Engineer: The target is the GmrSD restriction endonucleases N-terminal domain-containing protein from Nekkelsvirus.

Target sequence: MKTITELRTKLNFHPQEINSQIKYFSEKCIIDYDVYLKTKGINLQRDFVWNIHQKRELIWSMLMNRKIPRMAMMNVILKGDSVDGVYQVIDGKQRLSTMIDFYRRAFTLLIDGKEYYFNDLPIDYQRVISGYQFSYYLANEEYNKPFSDEDKINWFMYINFAGTEQDKKHFDKLKK

Starting minibinder sequence: MDNEKEIRKLLKLLIKELQKHQSSKIDDKELEEFMEILKKLFKLIDEANGDVDDKIEEILAVIIKNIERL

Here is the predicted structure of the unmutated complex.
């Protein structure tokens, strides 16, 4: 029988929790939403795209100042510059792309039967969106230890397994 | 050997240009310069006959995915 340590996925790195604002992230960061795993010939995250109603629900969560579940990103470096602003999304691509896309006027909210792009909204709405602080875990490559496809897979599986189990455990506690 | 050093230099230039134009429009001259750098980069990678760091290819793929915004 395997020990718990032998059963668990191990990470060879220590992600940090970071908060960022949508305006800054959208304007300064290059984002790889569809991380490709060359050794596997597939993308890390499934090719699943939210419909417009799901996207609008996220934007409303931002407006209501609700906490959006943390995402996970790897800051990709080119030897000697970890702040090059290139990020690979390990978990949460629909959440991040939806927030960024709305800020960039890619889709509308529906309010009382009318459609509003970001810049059509009242200024207090715009300020909430642009200044919205979202959380993510950030892993940085070390100079001589780039992240492998296995590192990315392990982190994705660590997050999804732990998140599913944590949500289940939390829900059970609330029912007691 | 010196090719990899030049490849890394050109990648950083492309990344900075992409960052610059996330919030401002690229003009035709700037786009031509961007594409010329990209062409030089492809030539250097081809001359290396696939003997480049996997990280370089990974970053290049991200750059290509982001070209659509230019």
């Amino acid at each position: 029988m395997k020990t718990i340590t032998e059963l668990r996925t191990k990470l060879n790195f220590h992600p940090q929790e970071i908060n960022s604002q949508i305006k800054y992230f959208s304007e300064k960061c290059i984002i790889d939403y569809d991380v490709y795993l060359k050794t596997k010939g597939i993308n890390l995250q499934r090719d699943f795209v939210w419909n417009i109603h799901q996207k609008r629900e996220l934007i409303w969560s931002m407006l209501m100042n609700r906490k959006i579940p943390r995402m996970a990103m790897m800051n990709v470096i080119l030897k000697g510059d970890s702040v090059d602003g290139v990020y690979q999304v390990i978990d949460g691509k629909q959440r991040l792309s939806t927030m960024i896309d709305f800020y960039r006027r890619a889709f509308t909210l529906l309010i009382d039967g009318k459609e509003y792009y970001f810049n059509d909204l009242p200024i207090d709405y715009q300020r909430v969106i642009s200044g919205y602080q979202f959380s993510y875990y950030l892993a940085n490559e070390e100079y001589n230890k780039p992240f492998s496809d296995e590192d990315k897979i392990n982190w994705f599986m660590y997050i999804n397994f732990a998140g599913t189990e944590q949500d289940k455990k939390h829900f059970d506690k609330l029912k007691k | 050997m010196d090719n990899e050093k030049e490849i890394r230099k050109l990648l950083k230039l492309l990344i900075k240009e992409l960052q610059k134009h996330q919030s401002s429009k690229i003009d035709d001259k700037e786009l031509e310069e961007f594409m010329e750098i990209l062409k030089k980069l492809f030539k250097l990678i081809d001359e290396a006959n696939g003997d480049v760091d996997d990280k370089i290819e990974e970053i290049l793929a991200v750059i290509i995915k982001n070209i659509e915004r230019l």

Analyst: Every structure and binding outcome here is a computed prediction, with no experiment behind it.

Engineer: What would you expect R8V in the binder to do to the strength of binding?

Analyst: Probably strengthen it. In the first helix, Arg8 rests against the target's Leu78, and valine keeps that contact. A small nonpolar group plausibly suits this leucine better than a long, charged one. Elsewhere, the binder's Asp53 gains a salt bridge to the target's Lys79, while its Ile15 and Gln19 lose some contacts. This variant becomes the baseline.

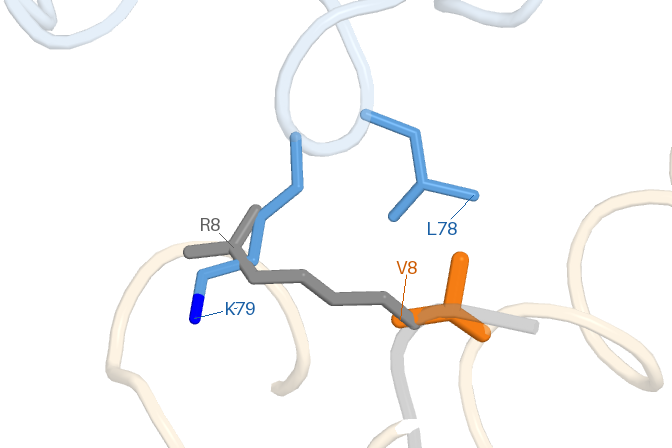
R8V beside the target's Leu78 and Lys79, with the old side chain gray, the new one orange and target residues blue. Here and below, any dashes link polar atoms that lie close in one sampled model; only those that persist from model to model count as bonds in the text.

Engineer: Q19K would impair recognition of the target. True?

Analyst: True, predicted recognition is severely impaired. In the baseline, Gln19 of the first helix hydrogen-bonds to the backbone of the target's Lys28. Lysine gives up that bond and lies against the target's Ile30. Trading a hydrogen bond for a charge beside a nonpolar residue may be the cost. Gln19 stays.

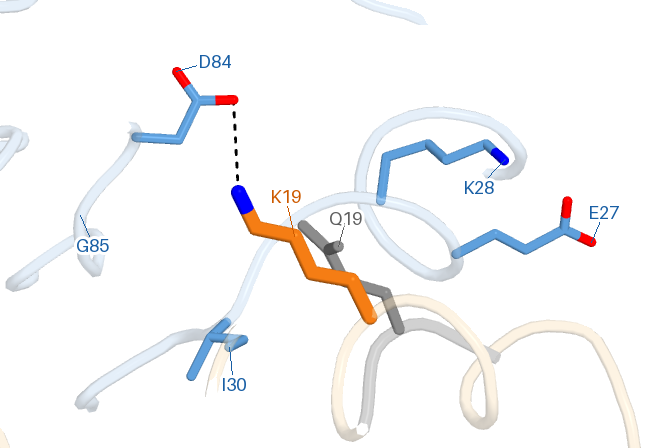
Q19K with the target's Lys28, Ile30 and Asp84.

Engineer: Do S23Q and E58V together leave the target bound more firmly than the baseline does?

Analyst: No, less firmly, by prediction. In the binder's loop, Ser23 has a backbone hydrogen bond to the target's Arg105, whereas glutamine bonds to the target's Ser26 and touches its Glu27 and Tyr103. In the third helix, Glu58 hydrogen-bonds to the target's Gln88 and pairs with its Lys152, while valine merely leans on Gln88. Losing those polar links could matter, but neither substitution is tested alone. Both are dropped.

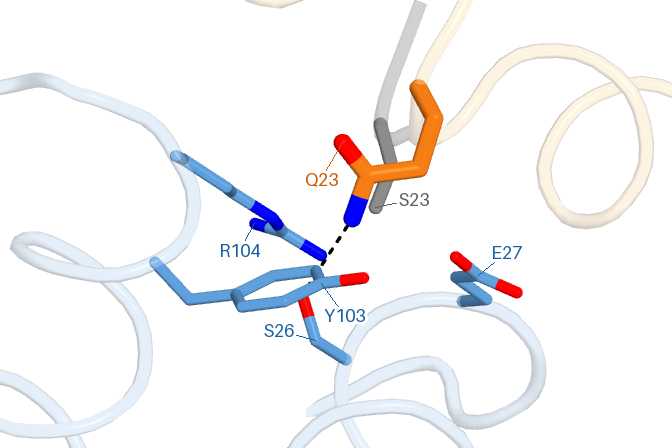
S23Q with the target's Ser26, Glu27, Tyr103 and Arg104.

Engineer: Does S23A with D53E leave binding unchanged?

Analyst: No, modelled binding goes down. Both positions lie in binder loops. Ala23 touches the target's Glu27 but lacks the backbone bond to its Arg105. Glu53 abandons the salt bridge with the target's Lys79 for a hydrogen bond to its Tyr143. Either exchange could be responsible, and the baseline stands.

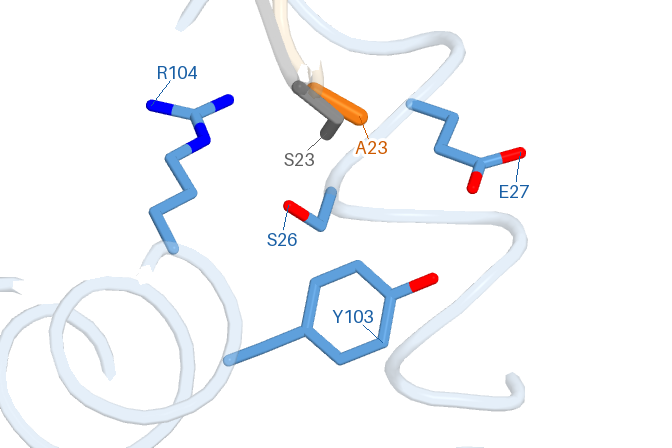
S23A with the target's Ser26, Glu27, Tyr103 and Arg104.

Engineer: Is D53E alone a gain-of-affinity substitution?

Analyst: No, it reduces predicted affinity. This time glutamate keeps both the packing and the salt bridge that aspartate makes with the target's Lys79. However, the binder's Ile15 loses the target's Ile30, while the binder's Ile59 reaches the target's Val76. The extra carbon may shift how the binder sits, so matching the charge seems insufficient. Asp53 stays.

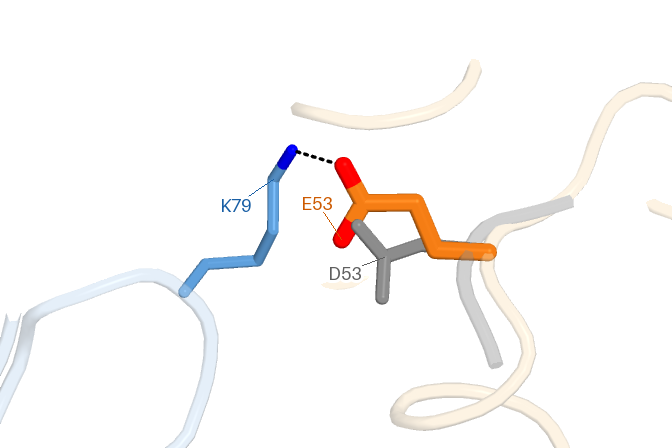
D53E beside the target's Lys79.

Engineer: In brief, what is the expected effect of K16R on binding?

Analyst: It is expected to enhance binding. Neither lysine nor arginine at this first-helix position holds a lasting contact with the target. Elsewhere, the binder's Ser23 gains a hydrogen bond to the backbone of the target's Ser26, and the binder's Gln22 loses one to the target's Arg104. These shifts do not clearly explain the gain. K16R joins R8V in the baseline.

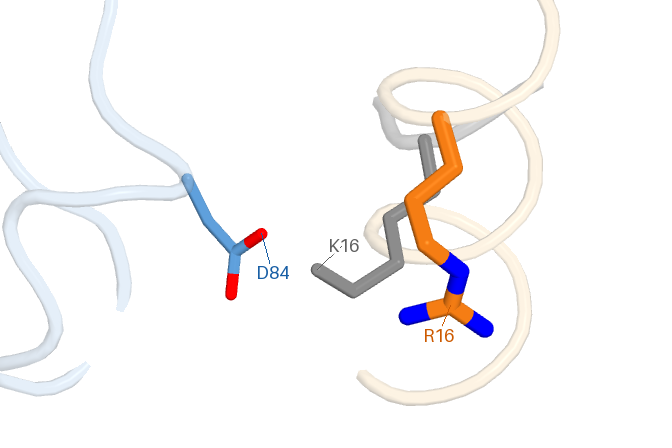
K16R with the target's Asp84.

Engineer: What would you expect V62I to do to binding strength, if anything?

Analyst: Probably weaken it. Val62, in the third helix, fits against the target's Asp32 and Val86. Isoleucine keeps Asp32 but exchanges nonpolar Val86 for the target's polar Gln88, and contacts rearrange around the binder's Gln19, Gln22 and Ser23. That suggests a spot sized for valine, where one more carbon disturbs the fit. Val62 stays.

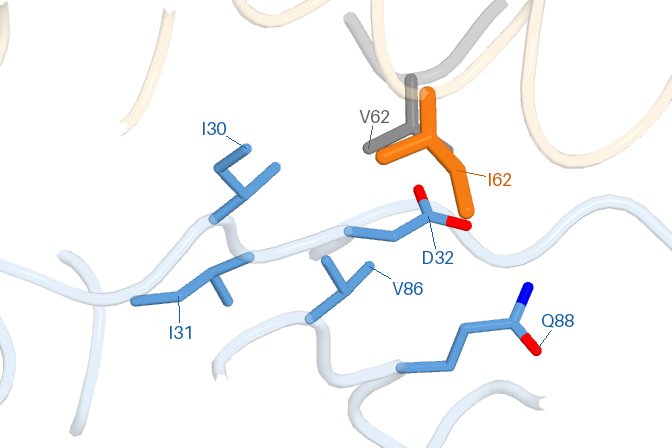
V62I with the target's Asp32, Val86 and Gln88.

Engineer: L18I with E57L would impair recognition of the target. True?

Analyst: True, computed recognition suffers badly. In the first helix, Ile18 touches the target's Ile30 as leucine does. In the third, Glu57 forms a salt bridge with the target's Lys38, while Leu57 finds no stable partner. The binder's Gln22 also lets go of the target's Arg104. The lost charge pair is a plausible cause, but isoleucine's different branching could contribute. Neither substitution is kept.

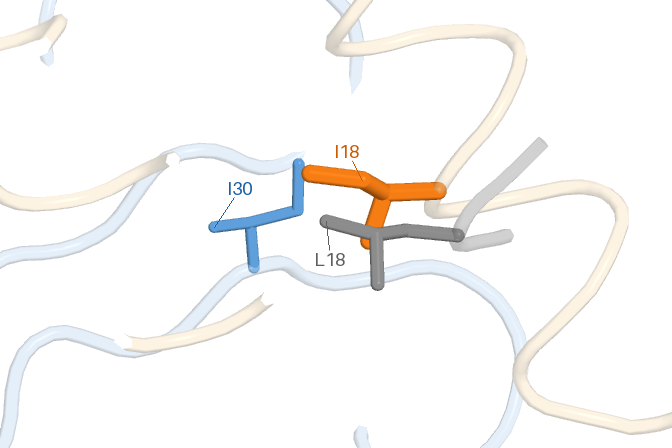
L18I beside the target's Ile30.

Engineer: Does D53Y leave the target bound more firmly than the baseline does?

Analyst: No, far less firmly, the prediction says. The loop's Asp53 pairs with the target's Lys79, and bulky, neutral tyrosine cannot form that salt bridge. The variant cannot be placed reliably on the target, so its contacts are unknown. Taken with D53E, this suggests the position needs both a negative charge and a short side chain. Asp53 is retained.

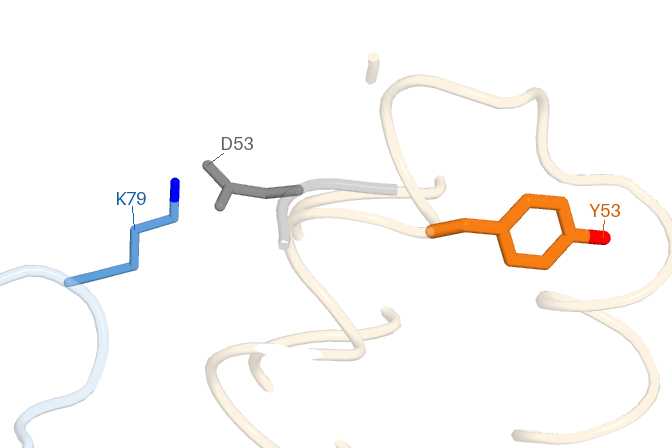
D53Y laid onto the earlier design's pose, with the target's Lys79.

Engineer: Does K12I with K55E leave binding unchanged?

Analyst: No, predicted binding falls sharply. Lys12, in the first helix, lies against the target's Leu78 and forms a salt bridge with its Asp84. Lys55, in the third, lies against the target's Val76 and pairs with its Glu141. The variant has no trustworthy bound arrangement, but neither new residue could keep those bridges, and Glu55 might repel Glu141. Their effects cannot be separated, and both are discarded.

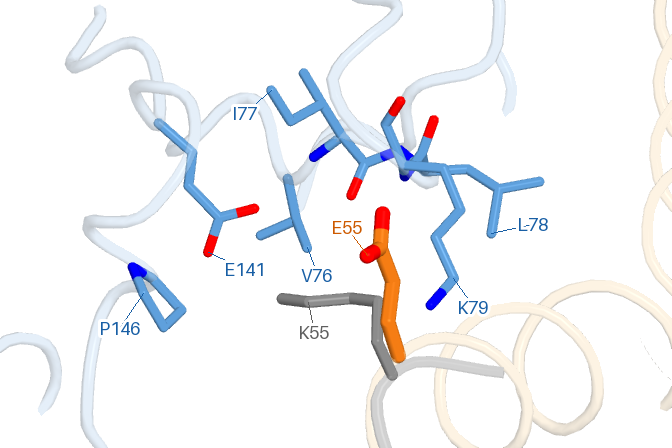
K55E laid onto the earlier design's pose, with the target's Val76, Leu78 and Glu141.

Engineer: Is K55R a gain-of-affinity substitution?

Analyst: No, it greatly reduces computed affinity. Arginine preserves lysine's contact with the target's Val76 and its bridge to Glu141. The losses lie elsewhere: the binder's Glu57 parts from the target's Lys38, and the binder's Ser23 no longer hydrogen-bonds to the target's Ser26. Perhaps accommodating the broader charged group pulls other parts of the interface out of line. Lys55 stays.

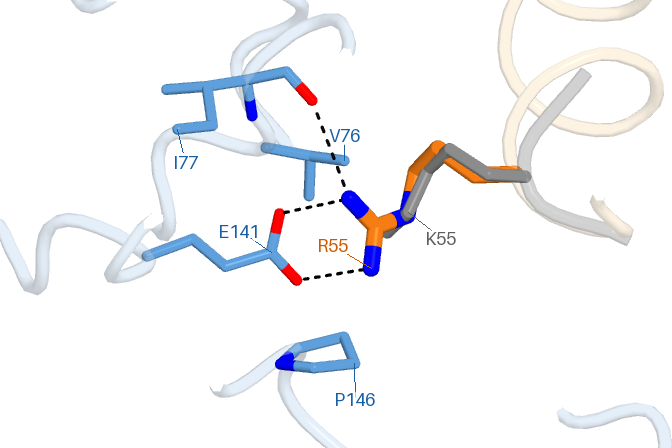
K55R with the target's Val76, Ile77, Glu141 and Pro146.

Engineer: What is the expected effect of I15V on binding?

Analyst: It is expected to diminish binding substantially. In the baseline, Ile15 of the first helix touches the target's Asp84, whereas valine meets the target's Ile30 and Val83. The binder's Gln19, Lys55 and Ile59 also gain packing, so the contacts do not readily explain the drop. The smaller side chain may fill this space less well. The baseline is unchanged.

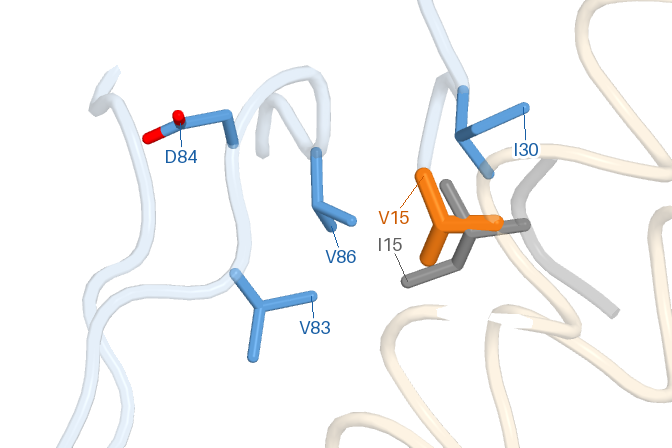
I15V with the target's Ile30, Val83, Asp84 and Val86.

Engineer: What would you expect K12R with I15M to do to binding strength?

Analyst: Probably strengthen it. In the first helix, Arg12 keeps the salt bridge to the target's Asp84, though it loses lysine's packing there and on Leu78. At position 15, methionine exchanges the Asp84 contact for the target's Ile30 and Gly85. Its long, flexible side chain may fit that surface better, consistent with valine faring poorly, but the credit belongs to the pair. Both enter the baseline.

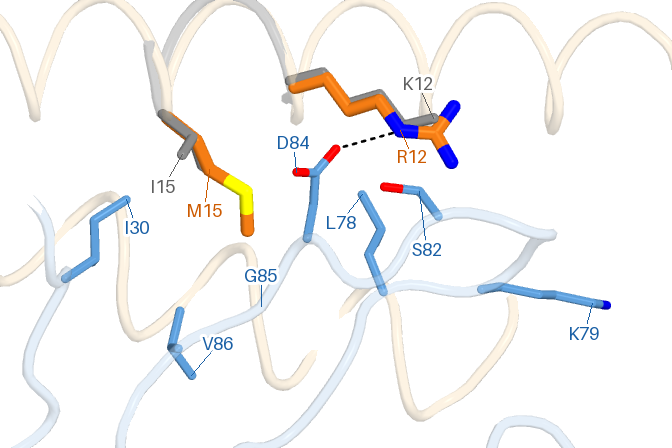
K12R and I15M with the target's Ile30, Leu78, Asp84 and Gly85.

Engineer: R69L would impair recognition of the target. True?

Analyst: True, modelled recognition is impaired. Near the end of the third helix, Arg69 lies against the target's Tyr33 and forms a salt bridge with its Asp101. Leucine holds neither contact, presumably because it lacks the reach and the charge. The binder's Gln22 gains a hydrogen bond to the backbone of the target's Glu27, apparently without compensating. Arg69 stays.

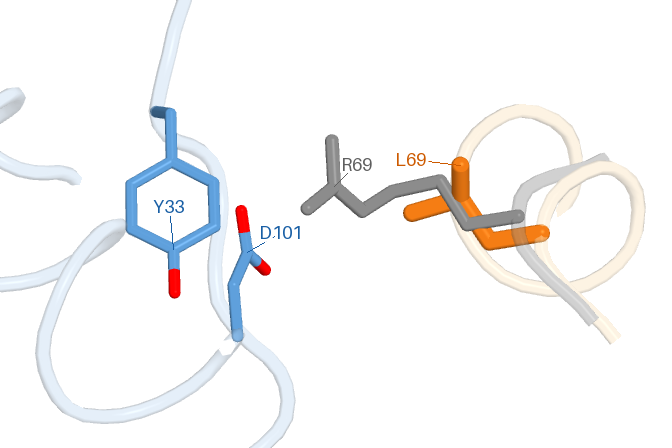
R69L with the target's Tyr33 and Asp101.

Engineer: Does R16F leave the target bound more firmly than the baseline does?

Analyst: No, about as firmly, by prediction. Like arginine, phenylalanine at this first-helix position has no persistent partner on the target. Since such different side chains perform alike, the earlier gain from K16R probably does not depend on a specific arginine contact. The baseline keeps Arg16.

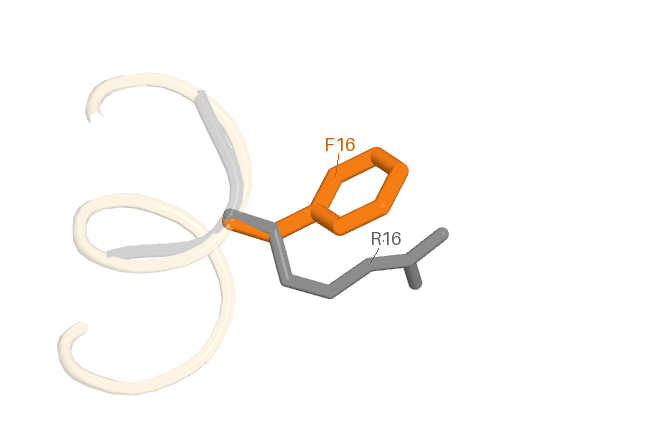
R16F, with no target residue close enough to be drawn.

Engineer: Does D54Q leave binding unchanged?

Analyst: Yes, predicted binding is essentially unchanged. Asp54, in the third helix, forms a salt bridge with the target's Lys38, which glutamine only grazes. Meanwhile, the binder's Arg12 gains contact with the target's Leu78. The bridge may be dispensable because the binder's Glu57 also pairs with Lys38. Asp54 is retained.

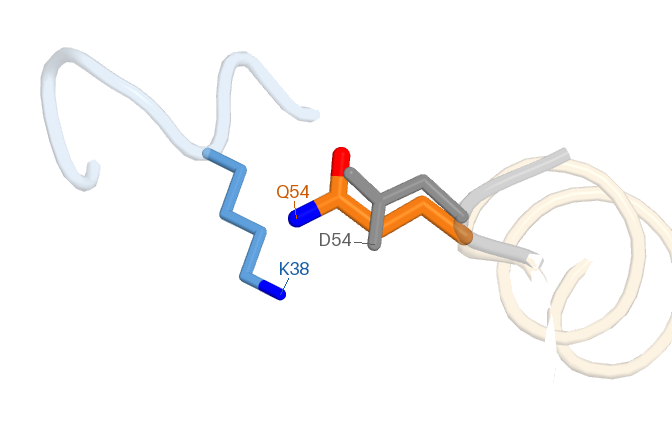
D54Q beside the target's Lys38.

Engineer: Which design is best overall?

Analyst: The one carrying R8V, K12R, I15M and K16R. Its predicted binding is far better than that of the starting design, and its interface is modelled with confidence.

Final sequence: MDNEKEIVKLLRLLMRELQKHQSSKIDDKELEEFMEILKKLFKLIDEANGDVDDKIEEILAVIIKNIERL

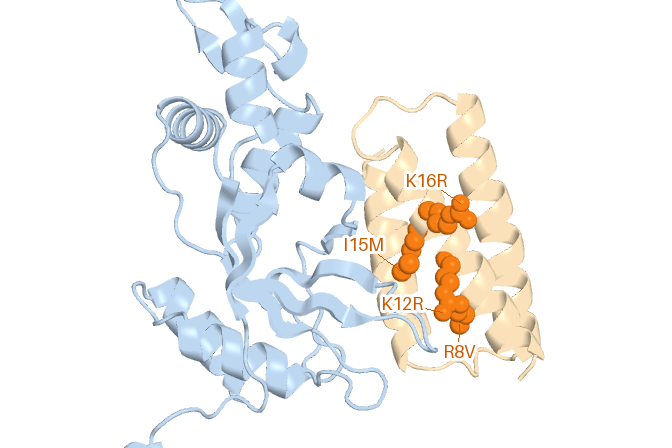
The whole final complex, with the target pale blue, the binder pale orange and side chains that differ from the start as orange spheres.

Engineer: What does this target want from a binder?

Analyst: The predictions favor nonpolar side chains of the right size on the target's Leu78, Ile30 and Val86. The binder's Val8, Leu11 and Ile59 cover Leu78, its Met15 and Leu18 cover Ile30, and its Ile59 and Val62 meet Val86. Alongside, the binder's polar Gln19, Gln22 and Ser23 hydrogen-bond to the target's backbone between Ser26 and Cys29.

They also favor complementary charges around that packing. The binder's acidic Asp53, Glu57 and Glu58 face the target's Lys79, Lys38 and Lys152, and its basic Arg12, Lys55 and Arg69 face the target's Asp84, Glu141 and Asp101. Single substitutions support Asp53, Lys55 and Arg69, while the evidence for the others comes from paired changes. Binder positions 16 and 54 show some tolerance.

The predictions disfavor shrinking the binder's position 15 to valine, enlarging 62 to isoleucine, placing lysine at 19, and removing the charge at 53 or 69. Even D53E and K55R, which keep their salt bridges, weaken modelled binding, so side-chain length and shape appear to matter along with charge.